Designing a Minibinder for a Legionella Periplasmic Protein

The surface this binder covers, on a periplasmic protein from Legionella, is mostly loops, with aromatic and other nonpolar side chains set among charged ones. The 63-residue binder meets it with two helices and an acidic connecting loop. Every structure and binding effect here is computed, and none is measured.

Target sequence: MIRLFSILTGLMIYSYSFAFTCFATVVKDNCWTNYDVNVAIMDATSHQQILAVTVPKGQQWIRQEFTCQPGQAFMYQATFTPTIWEGEEGKVYKALRFWFLPAAPTPDQTAWDVSICYSKDFAEVPLPPQATGACTCNMKAPPPIAPMKQQPAS

Starting binder: SIEELLYYMKVFASMVAMYLEYEANGGEDDDDDGYPPVTLEDLERALIMVIEKYIEVLKELAQ

1. Does Y7E/V11I raise predicted binding over the start? Result: It does. In the binder's first helix, Tyr7 lies against target Met75 and Lys94 and hydrogen-bonds to the Ala95 backbone. Glu7 keeps Met75, pairs its charge with Lys94 and hydrogen-bonds to His47. The larger Ile11 keeps target Arg97 and Phe98, trading Leu96 for Ala95. Either swap may help, and this mutant becomes the current lead.

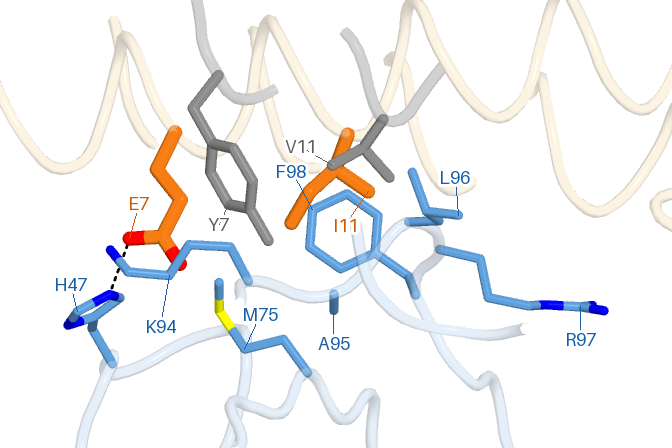
Y7E/V11I beside target Met75, Lys94 and Phe98, with old side chains gray, new ones orange and target residues blue. The close-ups each come from a single predicted structure, whose polar contacts are dashed; the text follows the consensus of the predictions, so the two can differ.

2. If the current lead carried D29P/L58K, would its predicted binding get stronger? Result: No, it would weaken. Neither the loop position nor the second-helix position steadily touches the target, before or after. The binder shifts, and its Glu7 loses target His47 and Met75, which suggests an indirect effect.

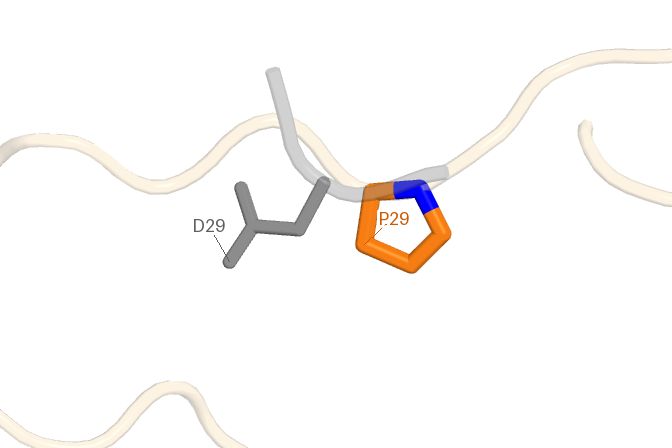
D29P, with the old binder laid onto the new pose and no target residue close enough to draw.

3. Is S14F/M15L predicted to bind better, worse or the same as the current lead? Result: Much worse. In the first helix, Phe14 still touches target Leu96 but lacks the hydroxyl with which Ser14 bonds to its backbone. Leu15 keeps target Arg97 but misses Phe98, which the longer Met15 reaches. Both losses may matter.

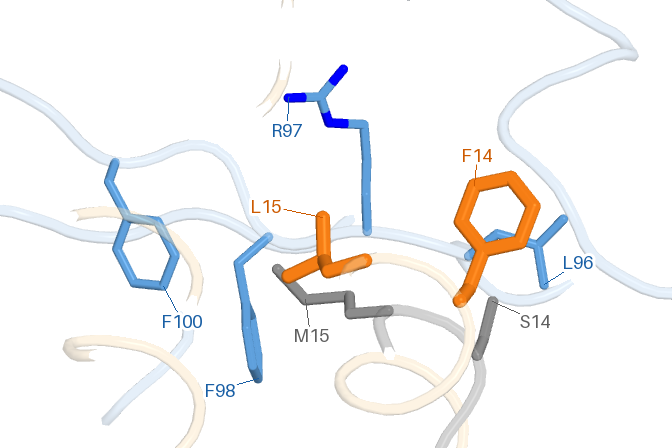
S14F/M15L beside target Leu96, Arg97 and Phe98.

4. What's the verdict on E21K/D29P? Result: Favourable, as predicted binding improves. Neither position, in the first helix or the loop, has a steady target contact before or after. Binder Tyr35 gains a hydrogen bond to target Arg97, while Glu7 loses its bond to His47. The contacts don't clearly explain the gain. This mutant becomes the current lead, retaining Y7E/V11I.

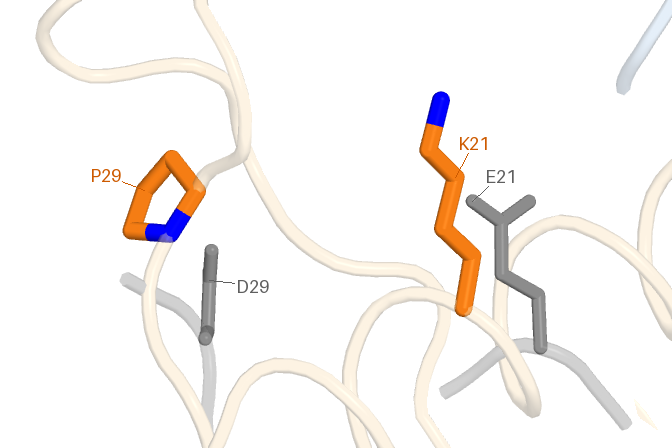
E21K/D29P, with no target residue close enough to draw.

5. How does predicted affinity change with E4M/E7A? Result: It holds about steady. Early in the first helix, Met4 touches target His47 just as Glu4 does. Ala7 gives up Met75 and the salt bridge to Lys94, so these target contacts seem dispensable here. The current lead stays.

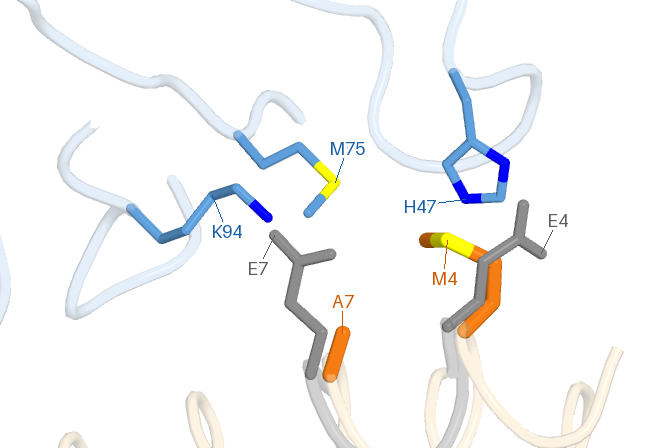
E4M/E7A beside target His47, Met75 and Lys94.

6. Can you say whether Y8R/A46R raises predicted binding? Result: It doesn't; it lowers it sharply. In the current lead, first-helix Tyr8 meets target Ala44, His47, Met75 and Phe98, while second-helix Ala46 sits against Phe98 and Phe100. Long, charged arginines probably suit this largely nonpolar patch poorly, but the mutant cannot be placed reliably, so its contacts are unknown.

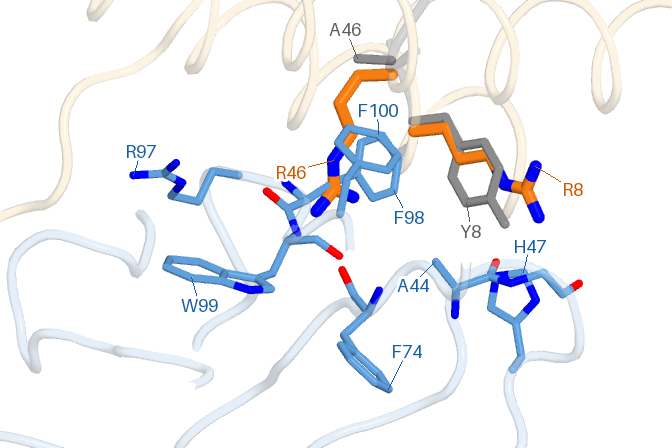
Y8R/A46R laid onto the earlier design's pose, near target His47, Phe98 and Phe100.

7. Would D32E/V38I strengthen predicted binding? Result: No, it would weaken it. In the binder's loop, Asp32 forms a salt bridge with target Lys120, touches Thr136 and hydrogen-bonds to the Cys137 backbone. The longer Glu32 keeps none of this. Ile38 meets target Arg97 more fully than Val38, but binder Tyr35 and Pro36 lose their hydrogen bonds to it, suggesting a disturbed loop.

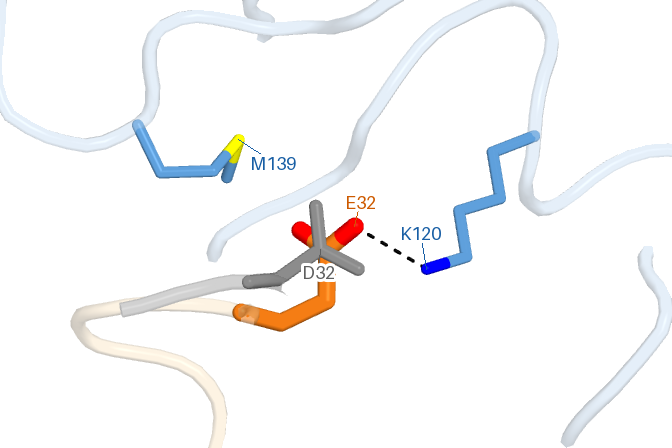
D32E near target Lys120 and Met139, with the old binder laid onto the new pose.

8. Is G34I/R45I better, worse or the same for predicted binding? Result: Worse. On the second helix, Ile45 keeps target Phe100 but cannot make Arg45's hydrogen bonds to the Gly71 and Leu101 backbones. In the loop, Ile34 leans on target Met139, which Gly34 only grazes, but binder Asp33 loses its backbone bond there. Either swap could be responsible.

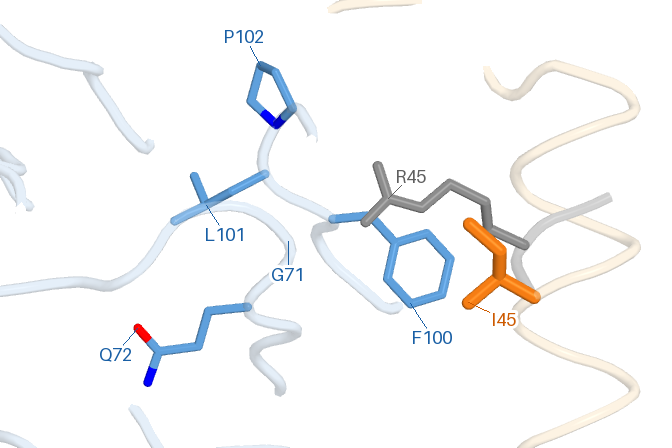
R45I beside target Gly71, Phe100 and Leu101.

9. What's the verdict on D32F/Y35N? Result: Unfavourable, with weaker predicted binding. Phe32 loses all of Asp32's contacts. Further along the loop, Tyr35 rests against target Cys117, Lys120 and Asp121 and hydrogen-bonds to Arg97 and Asp121. The smaller Asn35 keeps only the Asp121 bond, probably leaving the loop less well anchored.

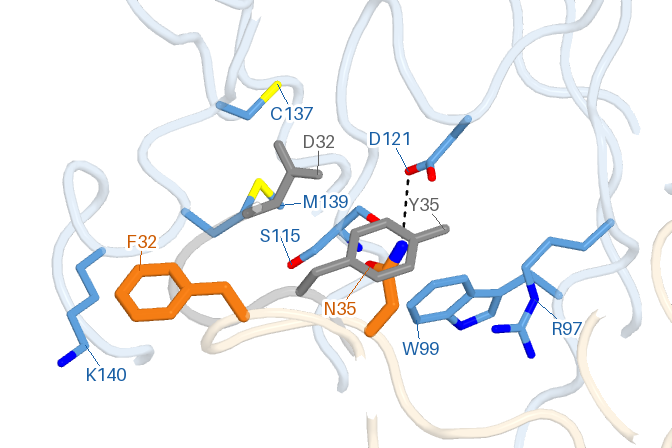
D32F/Y35N near target Arg97, Asp121 and Cys137.

10. What happens to predicted affinity with Y35N/A46I? Result: It falls. Asn35 now only brushes target Ser115, Asp121 and Met139. Ile46 keeps Ala46's contacts with target Phe98 and Phe100, while binder Glu7 and Tyr8 lose Met75. Both Asn35 mutants do worse, which points toward the lost ring without isolating it.

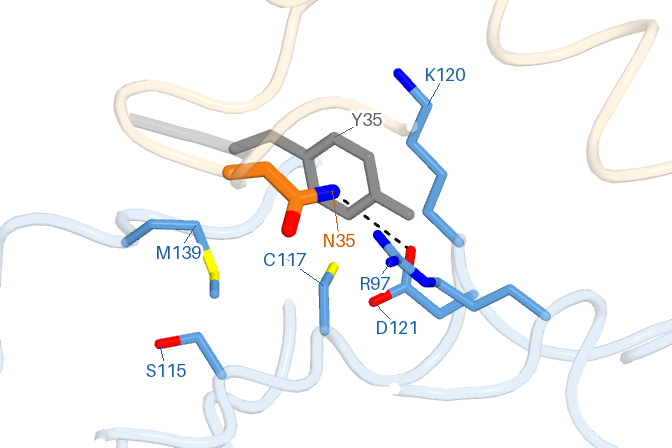
Y35N beside target Arg97, Lys120 and Asp121.

11. Does Y8L/D33I raise predicted binding? Result: It doesn't; it lowers it greatly. Leu8 keeps target His47, Met75 and Phe98 but lacks Tyr8's ring and its hydrogen bond to the Ala44 backbone. In the loop, Ile33 keeps Asp33's backbone bond to target Met139 but loses the one to Cys137, along with the salt bridge to Lys140. Lost ring and lost charge may both count.

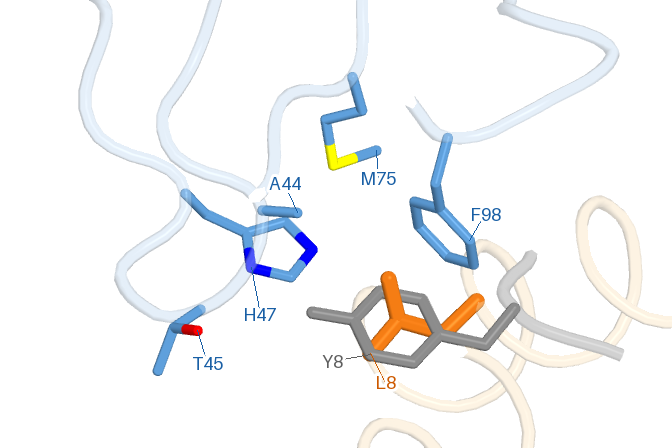
Y8L beside target Ala44, His47, Met75 and Phe98.

12. If the binder carried Y8F/D32E, would predicted binding get stronger? Result: No, it would stay about the same. Phe8 keeps the ring against target His47, Met75 and Phe98, dropping the Ala44 bond. Glu32 loses Asp32's contacts and only skims target Lys140. Both losses appear tolerable, so Glu32 alone may not explain mutant 7. The current lead stays.

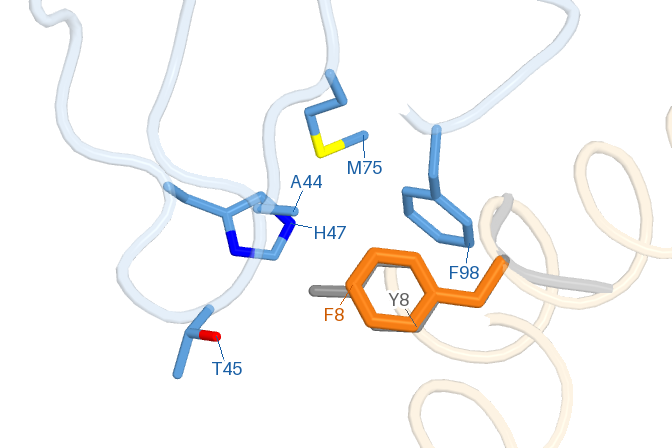
Y8F beside target Ala44, His47, Met75 and Phe98.

13. Is D32T/V38E predicted to bind better, worse or the same? Result: Far worse. Uncharged Thr32 loses the salt bridge to target Lys120 and only grazes Thr136, Cys137 and Asn138. Glu38 gains a salt bridge to target Arg97, but binder Pro36 and Asp33 lose their backbone bonds to Arg97 and Met139, respectively. The new charge pair apparently cannot make up for a loosened loop.

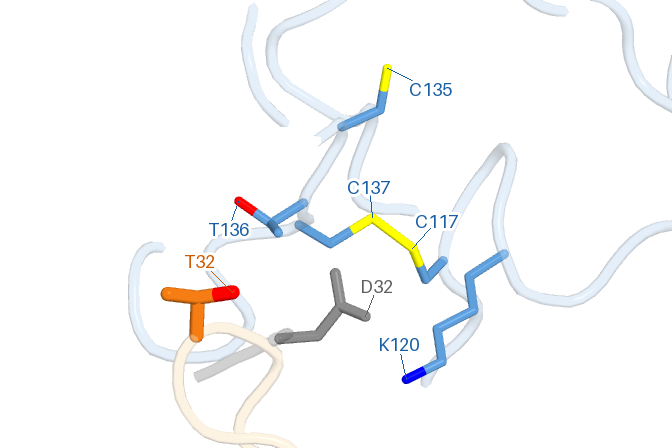
D32T near target Lys120, Thr136 and Cys137.

14. What's the verdict on Y8Q/D32P? Result: Very unfavourable, with much weaker predicted binding. Gln8 keeps target His47, Phe98 and the Ala44 bond but loses Met75. Pro32 has no steady contact, and binder Tyr35 loses its hydrogen bonds to target Arg97 and Asp121. The missing ring, a loop constrained by proline, or both may be to blame.

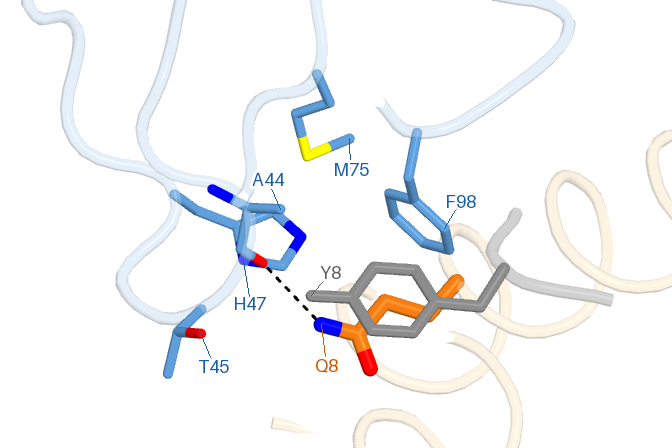
Y8Q beside target Ala44, His47, Met75 and Phe98.

15. How does predicted affinity respond to Y8F/D33E? Result: It holds roughly steady. Phe8 again keeps the ring contacts without the Ala44 bond. Glu33 preserves the backbone bonds to target Cys137 and Met139 and touches Lys140 without a salt bridge. This suggests that mutant 11 suffers from more than losing the Ala44 bond and that bridge. The current lead stays.

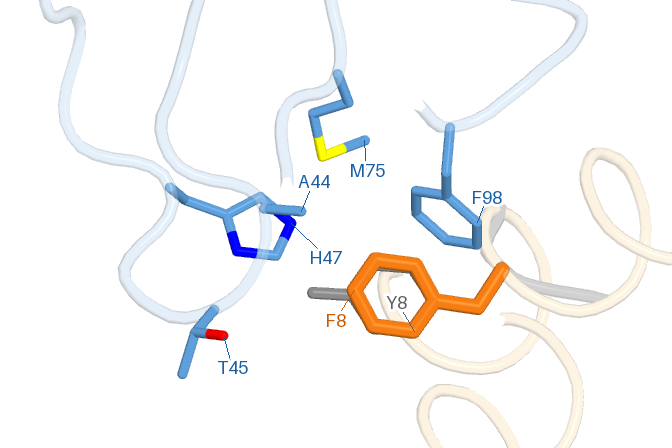
Y8F next to target Ala44, His47, Met75 and Phe98.

16. Can you say whether D32E/M49D raises predicted binding? Result: It doesn't; it lowers it steeply. Glu32 has no steady contact. On the second helix, Met49 lies against target Ala44, Phe98 and Phe100, whereas the short, charged Asp49 hardly reaches the rings. Since mutant 12 tolerates Glu32, placing a charge on this nonpolar patch is the likelier cause.

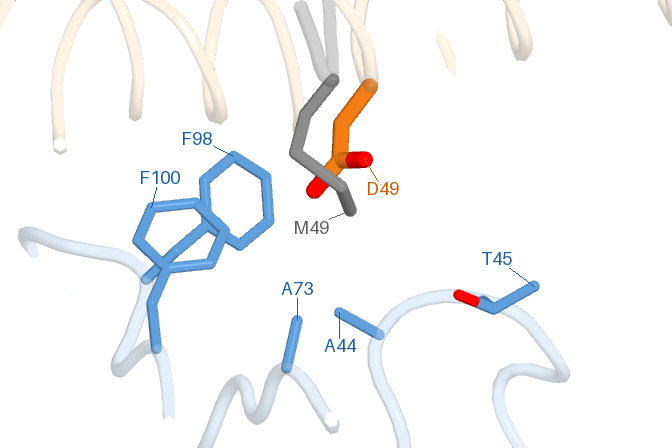
M49D beside target Ala44, Phe98 and Phe100.

The best design overall is mutant 4, carrying Y7E/V11I/E21K/D29P. It is predicted to bind far better than the start, and its modelled interface is confident.

Final binder: SIEELLEYMKIFASMVAMYLKYEANGGEPDDDDGYPPVTLEDLERALIMVIEKYIEVLKELAQ

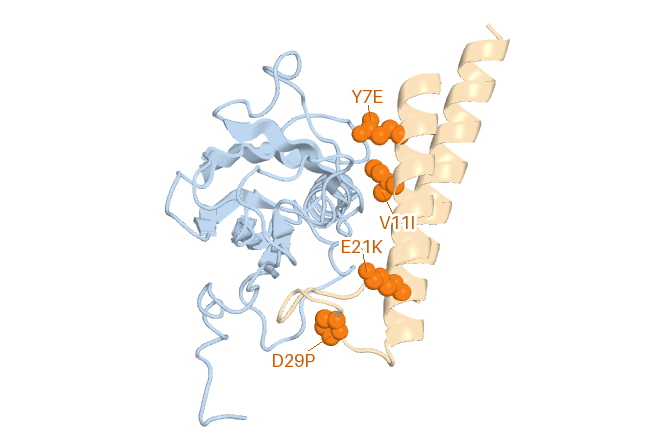
The final complex, with the target pale blue, the binder pale orange and side chains that differ from the start as orange spheres.

What does this target want from a binder? Because the swaps come in pairs, each preference is an inference. The predictions favor nonpolar cover for target Met75, Phe98 and Phe100: an aromatic ring at binder position 8, with Ile11, Met15, Ala46 and Met49. They also favor hydrogen bonds to the target backbone from binder Ser14 and Arg45.

In the binder's loop, they favor Tyr35 against target Arg97 and Asp121, Pro36 with its backbone bonded to Arg97, and acidic residues at 32 and 33, near target Lys120 and Lys140. Individual salt bridges seem less important. The predictions argue against adding charge at binder positions 8, 46 or 49, removing the rings at 8 or 35, and gaining a contact at 34 or 38 at the cost of the loop's hydrogen bonds.